Designing an antibody Fv against a winged helix-turn-helix protein

The target was a winged helix-turn-helix domain-containing protein from Bacteroidales.

Target sequence: MIKSDIGINAGVIWQLLSEKGQIFIVELAELTRYSDFHLALALGWLAREDKIRFEYIDGDLYAKLNQLSSEMYY

Starting Fv, numbered sequentially along each chain: VH: QVQLVQSGAEVKKPGSSVKVSCKASGGTSRYYYFSWVRQAPGQGLEWMGRILTLLDVTNYAQKFQGRVTITADKSTSTAYMELSSLRSEDTAVYYCARTDLRPGRSKGGFDYWGQGTLVTVSS VL: DIQMTQSPSSVSASVGDRVTITCRASQGISNRLAWYQQTPGKAPKLLIYAASNLQSGVPSRFSGSGSGTDFTLTISSLQPEDFATYYCQQNSSEPSTFGPGTKVDIK

Structure prediction before any mutation:
């Protein structure tokens, strides 16, 4: 049961990132209302699949959509 | 009213470690940085590192990397800074400070500071 | 690391004077600059964040300006409680760094 919840939560985060491109980690926590545990697992799921990366922007940590495989955007 | 209360002054020998606490008496939010800044006698302010209590994400100044550990305990609303392998030049007042990362708040500024903890390193 | 400098290192001034303090970053930091006031024996107090935004509860005689590398804190009419040391801080790049401070003394 917990594994399927991680995948669902990852899908929600993925959709938010598809709309916004990048999200400050604090804003992501506010938008999803996921616990730290569930947020970390879902982000780890997406990062392991190479769908997101983490980047500091002006000192703040963002989850950012990985668009390197979408070369047409270049 | 938000208040950051730090543990009391300490006298330490070279080579030992110190752990300073910082309790947020107005509650704590997963949406804060807790930063540690020190000030040697008669000197300016030196940033040591911080923790984002959301996911316990830490960042340390390279100067302190390997000697400093910053942690937080959400159940007690307390942040900690531990500095190891102390030397005489680590004698300073150690401050904790808060950044509120919620939208519309003081972005990047340290809006509340603890009262400071004097750590004296002497033989 | 981003180096921060401040000018002047000290200034002697009278109540009612206009005091201007400058801060310079070694590379661009956008508006990611804060100003702090520190009286002896006390923790620093936030005055200005994001270069120009006045922190809640700070008197309107304090103002900040600048972007990029050059920043200014202005006290339009110095009051007795304003004699202190003032620090700028960049929070654009880790490690965050402070300027060396500017001491404002009574003349």
């Amino acid at each position: 049961m917990i594994k399927s919840d991680i995948g669902i939560n990852a899908g929600v985060i993925w959709q938010l990132l598809s709309e916004k491109g990048q999200i400050f980690i604090v804003e992501l926590a506010e938008l999803t209302r996921y616990s730290d545990f569930h947020l970390a697992l879902a982000l780890g799921w997406l990062a392991r699949e190479d769908k997101i990366r983490f980047e500091y922007i002006d000192g703040d940590l963002y989850a950012k959509l990985n668009q390197l495989s979408s070369e047409m955007y270049y | 009213q938000v208040q950051l209360v730090q543990s009391g002054a300490e006298v330490k020998k070279p080579g030992s470690s110190v752990k300073v606490s910082c309790k947020a008496s107005g509650g704590t939010s997963r949406y804060y940085y807790f930063s540690w800044v020190r000030q040697a006698p008669g000197q300016g302010l030196e940033w040591m590192g911080r923790i984002l209590t959301l996911l316990d994400v830490t960042n340390y100044a390279q100067k302190f990397q390997g000697r400093v550990t910053i942690t937080a305990d959400k159940s007690t609303s307390t942040a900690y800074m531990e500095l190891s392998s102390l030397r005489s030049e680590d004698t300073a007042v150690y401050y904790c400070a808060r950044t509120d990362l919620r939208p519309g708040r003081s972005k990047g500024g340290f809006d509340y500071w603890g009262q400071g903890t004097l750590v004296t390193v002497s033989s | 690391d981003i180096q921060m400098t401040q000018s002047p290192s000290s200034v002697s001034a009278s109540v009612g004077d206009r005091v201007t303090i400058t801060c310079r970053a070694s590379q661009g930091i956008s508006n990611r600059l804060a100003w702090y006031q520190q009286t002896p024996g006390k923790a620093p107090k936030l005055l200005i964040y994001a270069a120009s935004n006045l922190q809640s509860g700070v008197p309107s005689r304090f103002s900040g300006s600048g972007s990029g590398t050059d920043f200014t804190l202005t006290i339009s009419s110095l009051q007795p409680e304003d004699f202190a040391t003032y620090y700028c801080q960049q929070n654009s790049s880790e490690p965050s760094t402070f300027g060396p401070g500017t001491k404002v003394d009574i003349k």

All structures and effects described here came from computational prediction, and real binding may differ.

1. The first mutant carried heavy V57→Y, and versus the starting sequence it was predicted to bind far more weakly. The valine, in CDR-H2, had rested against target L61. With tyrosine there, the antibody could not be placed reliably on the target, so there were no new contacts to inspect. A large aromatic ring may simply have been too much for a site that suited a compact aliphatic side chain. The starting design remained the parent sequence, the base for the next mutant.

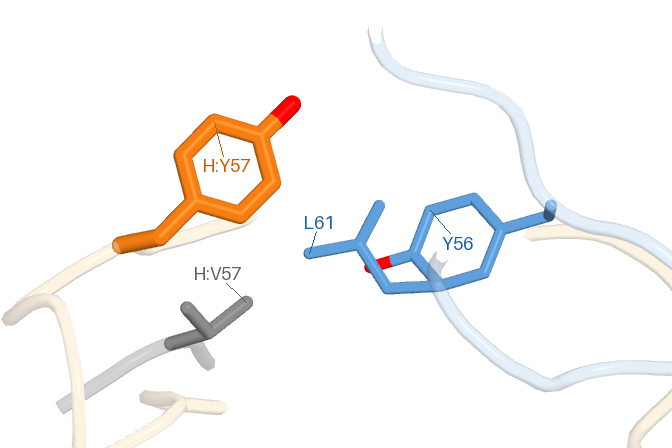
Heavy V57→Y beside target Y56 and L61, with the old side chain in gray, the new one in orange and target residues in blue. Dashes in these pictures mark polar contacts in a single prediction; only those that persist from model to model count as bonds in the text.

2. Heavy R50→H was assessed next, and in the prediction it underperformed the parent sequence. This CDR-H2 arginine had hydrogen-bonded to the backbone of target G59, whereas histidine, probably too short to reach, only grazed target Y56. Heavy L54 picked up contacts with target D36 and L39, but heavy L52 left target V26, and the hydrogen bonds from heavy Y33 to target D60 and from the heavy L55 backbone to target D36 disappeared. Arginine was retained.

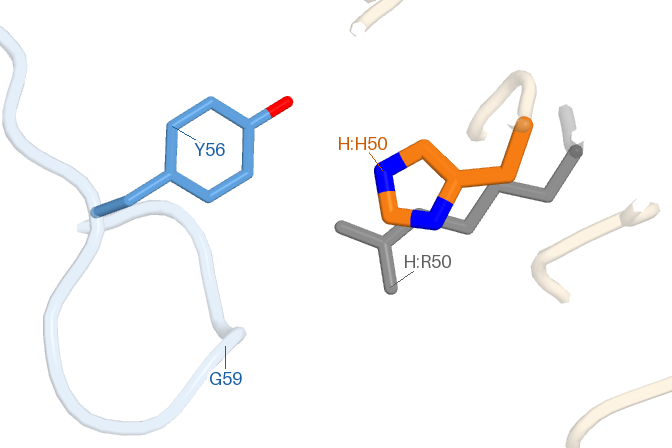
Heavy R50→H with target Y56 and G59.

3. Judged against the parent sequence, the heavy R30→N mutant had a looser predicted hold on the target. In CDR-H1, the arginine had formed a salt bridge with target D36 and a hydrogen bond to the backbone of target Y34. The shorter, neutral asparagine merely leaned on target D36, suggesting that reach and charge were useful here. Again, heavy L54 gained target D36 and L39 while heavy L55 lost its backbone hydrogen bond. The substitution was dropped.

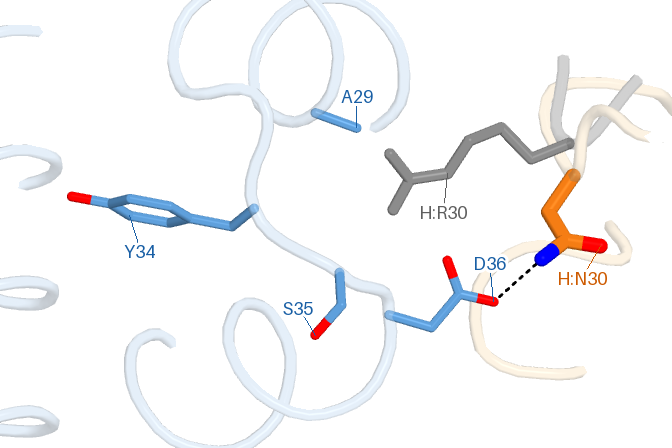
Heavy R30→N with target A29, Y34, S35 and D36.

4. In comparison to the parent sequence, the mutant carrying heavy Y33→L showed a large loss of predicted affinity. The CDR-H1 tyrosine had hydrogen-bonded to target D60 and the backbone of target G59. Leucine has no polar group to offer that loop, which may explain why no dependable binding arrangement emerged. Tyrosine stayed.

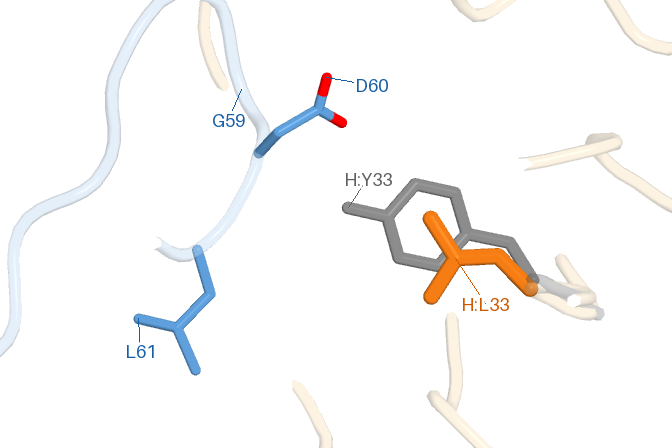
Heavy Y33→L overlaid on the parent's pose, with target G59, D60 and L61.

5. Grafting heavy Y31→P and heavy R102→F onto the parent sequence greatly loosened its modelled grip. Heavy Y31 in CDR-H1 had lain against target V26 and E30, while heavy R102 in CDR-H3 had only brushed target E30. The mutant's position on the target was uncertain. Proline could have both removed the aromatic packing and distorted the loop, but its effect could not be separated from that of phenylalanine. Neither was kept.

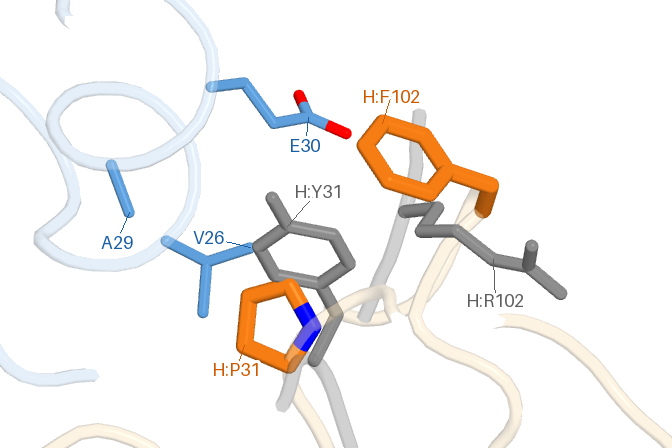
Heavy Y31→P and R102→F overlaid on the parent's pose, with target V26, A29 and E30.

6. Heavy Y31→M plus light R32→D versus the parent sequence gave a large predicted advantage to the parent, which stayed in place. Light R32, in CDR-L1, had packed against target D58, hydrogen-bonded to its backbone and formed a salt bridge with target D60. No trustworthy complex emerged for the mutant. Repulsion between the new aspartate and this acidic patch was a plausible cause, although losing the heavy Y31 ring beside target V26 and E30 could also have contributed.

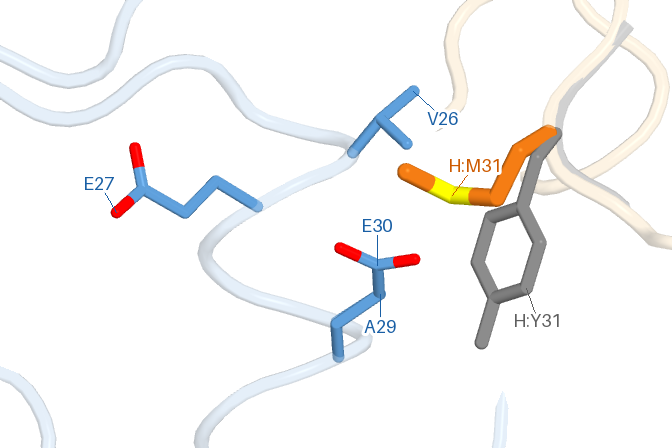
Heavy Y31→M overlaid on the parent's pose, with target V26, E27, A29 and E30.

7. The next mutant combined heavy Y33→T with heavy R102→I, and it was expected to bind far more weakly than the parent sequence. Its placement was too uncertain to reveal contacts. Threonine has a hydroxyl, but probably held it too close to the backbone to reproduce tyrosine's bonds to target G59 and D60. That reading agreed with the earlier leucine result, though replacing the arginine near target E30 with isoleucine may have mattered too. Both were discarded.

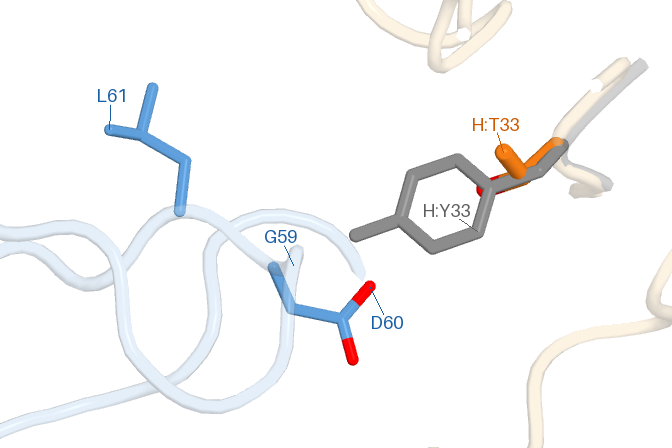
Heavy Y33→T with target G59, D60 and L61.

8. Heavy R30→Y and heavy Y31→F were assessed together, and the mutant fell far short of the parent sequence in predicted binding. The first removed the charge that had paired with target D36; the second preserved the ring that had met target V26 and E30 but removed its hydroxyl. Although the latter was chemically milder, neither was tested alone, and no reliable structure showed what had happened. The pair was left behind.

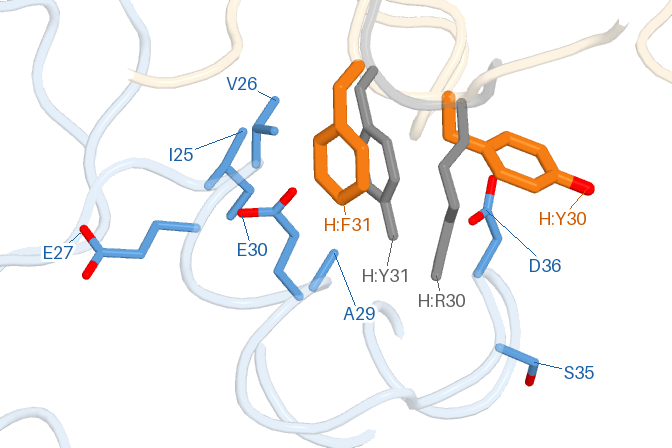
Heavy Y31→F and R30→Y overlaid on the parent's pose, with target I25, V26, E27, A29, E30, S35 and D36.

9. With heavy N59→L, the computed hold on the target was looser than that of the parent sequence. The CDR-H2 asparagine had both packed against and hydrogen-bonded to target Y56. Leucine found no consistent partner, and heavy L55 also lost its packing and backbone bond with target D36. Since the two side chains are broadly similar in size, the polar amide was probably what counted. Asparagine was retained.

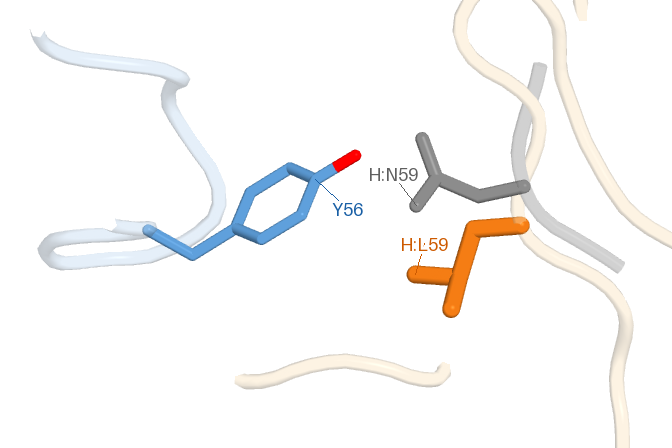
Heavy N59→L with target Y56.

10. Compared with the parent sequence, the mutant carrying light S92→G showed a gain in predicted affinity. This CDR-L3 position bonded to target G59 backbone to backbone, an interaction that needs no side chain and survived the substitution. Heavy Y33 meanwhile lost its bond to that same target residue, so the contacts did not explain the gain. Glycine may have let the loop sit more comfortably. This mutant became the parent sequence.

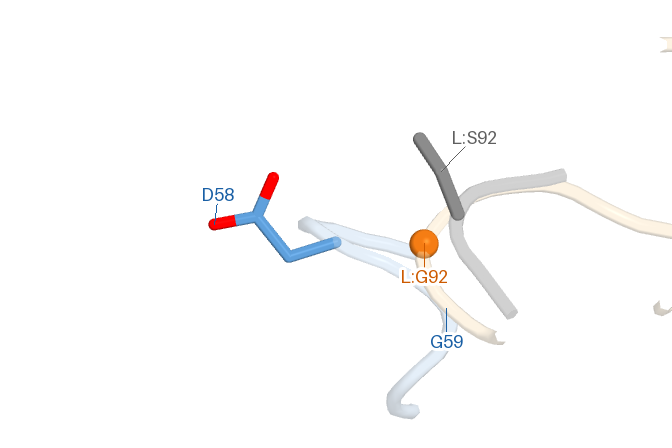
Light S92→G with target D58 and G59.

11. Adding heavy R30→L and heavy L54→E to the new parent sequence sharply weakened its predicted grip, leaving no convincing pose. Leucine could not supply the arginine's polar bonds to target Y34 and D36. In CDR-H2, heavy L54 had nestled among target I25, V26, A29 and L39, a hydrophobic patch where burying glutamate would probably be costly. Either substitution could have been responsible, and neither was carried forward.

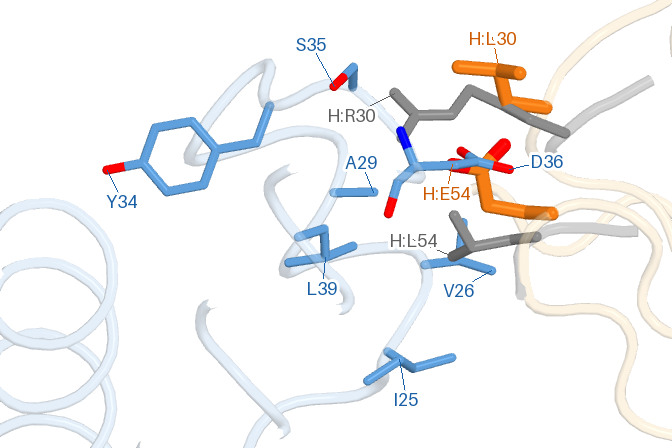
Heavy L54→E and R30→L overlaid on the parent's pose, with target I25, V26, A29, Y34, S35, D36 and L39.

12. For heavy V57→I plus light S30→N versus the parent sequence, the predicted binding advantage went to the mutant. In CDR-L1, serine had scarcely reached target D58, whereas asparagine hydrogen-bonded to it. On the heavy chain, valine's packing against target L61 gave way to glancing contact between isoleucine and target Y56 and L61. The new hydrogen bond was an appealing explanation, but no mutant isolated it. Both substitutions joined the parent sequence.

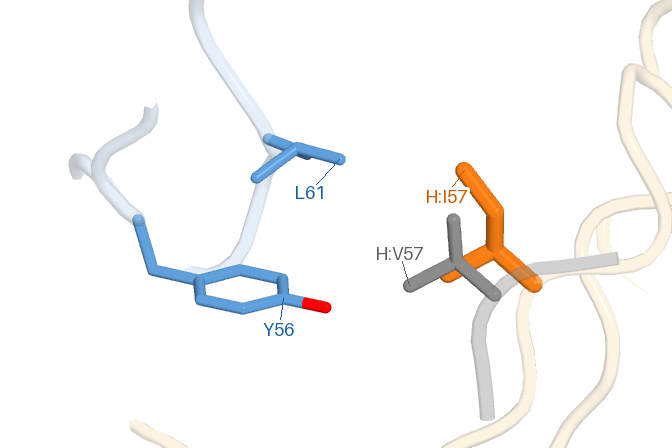
Heavy V57→I with target Y56 and L61.

13. Then came heavy R102→G, which was predicted to bind more tightly than the parent sequence. Arginine had only skimmed target E30, and glycine was similarly peripheral, near target F24 and V26. The larger changes lay elsewhere: heavy Y31 traded packing with target E30 for A29 and hydrogen-bonded to target D36, which also gained contact with heavy L54 but lost its salt bridge to heavy R30. Removing a bulky side chain may have let neighboring loops settle differently. Glycine was carried forward.

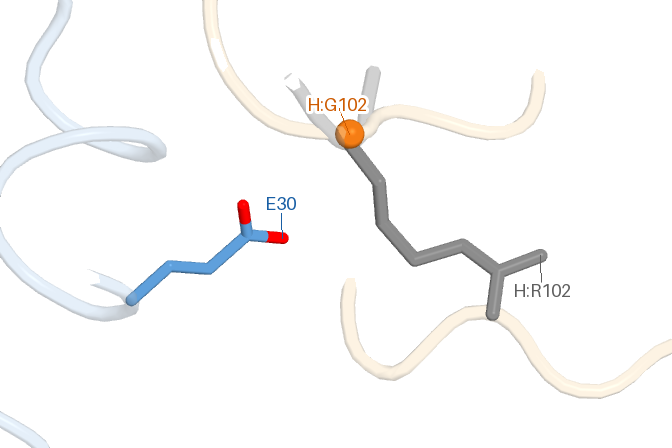
Heavy R102→G with target E30.

14. Heavy L55→F and heavy P103→R were assessed as a pair, and the mutant outperformed the parent sequence in modelled binding. The CDR-H2 leucine had contacted target D36 and A40. Phenylalanine lacked its backbone bond to target D36 but extended the packing to target I25, L39 and L43. In CDR-H3, proline had lightly touched target E27 and E30, and arginine just grazed the latter. Elsewhere, heavy R30 regained its salt bridge and bonded to the backbone of target A29, and heavy Y31 packed against target D36. Heavy L54 lost target A29, and heavy R105 lost its packing and salt bridge with target D58. Fuller hydrophobic coverage plausibly helped, though the credit belonged to the pair, and both were kept.

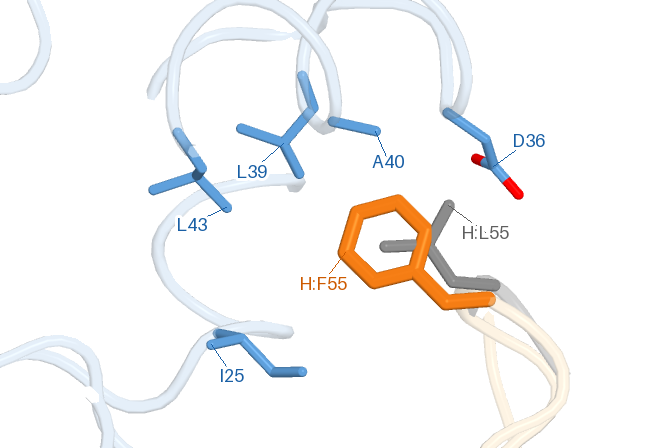
Heavy L55→F with target I25, D36, L39, A40 and L43.

15. Judged against the parent sequence, the heavy F55→Q mutant had a far looser predicted hold. The antibody shifted to a different pose, in which glutamine made only faint contact with target Q22, I23 and E27. A polar amide was presumably a poor replacement for a ring lying across target I25, L39, A40 and L43. Phenylalanine stayed.

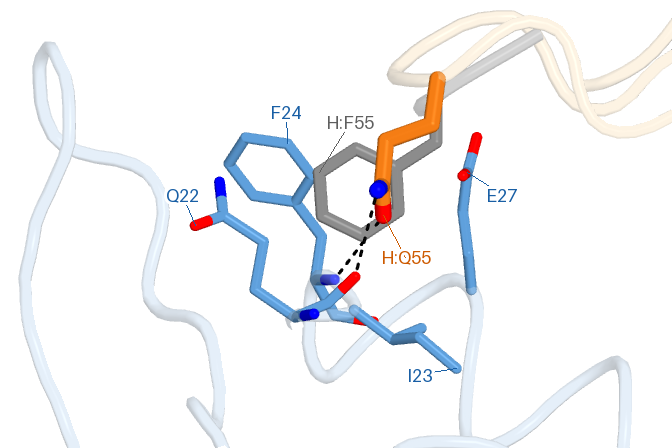
Heavy F55→Q with the parent overlaid on the mutant's pose, showing target Q22, I23, F24 and E27.

The best design overall combined heavy L55→F, V57→I, R102→G and P103→R with light S30→N and S92→G. It was predicted to bind far better than the starting Fv, and its interface was modelled with confidence.

Final sequence: VH: QVQLVQSGAEVKKPGSSVKVSCKASGGTSRYYYFSWVRQAPGQGLEWMGRILTLFDITNYAQKFQGRVTITADKSTSTAYMELSSLRSEDTAVYYCARTDLGRGRSKGGFDYWGQGTLVTVSS VL: DIQMTQSPSSVSASVGDRVTITCRASQGINNRLAWYQQTPGKAPKLLIYAASNLQSGVPSRFSGSGSGTDFTLTISSLQPEDFATYYCQQNGSEPSTFGPGTKVDIK

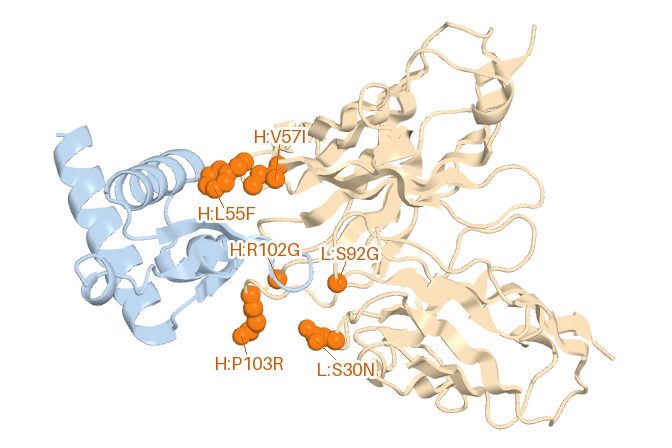
The whole final complex, with the target in pale blue, the antibody in pale orange and side chains that differ from the start as orange spheres.

Against this target, the predictions favored a hydrophobic center surrounded by polar contacts. Leucines at heavy 52, 54 and 101 and phenylalanine at heavy 55 covered the patch formed by target F24, I25, V26, L39, A40 and L43. Beside it, target D36 was served by positive charges at heavy R30 and framework residue heavy K74, and by a hydrogen bond from heavy Y31.

Along target Y56 to D60, the favored partners were hydrogen-bonding or basic side chains of suitable length. Heavy N59 met target Y56, heavy R50 reached the backbone of target G59, heavy Y33 and S106 bonded to target D60, and light N30 bonded to target D58, while light R32 engaged both aspartates. Glycine suited light 92 and heavy 102, and a compact aliphatic residue suited heavy 57.

The predictions argued against tyrosine at heavy 57, glutamine at heavy 55, leucine at heavy 59, and shorter replacements for heavy R30, Y33 or R50. Acidic residues at heavy 54 or light 32 and replacements for heavy Y31 also looked unfavorable, although that evidence came only from paired substitutions.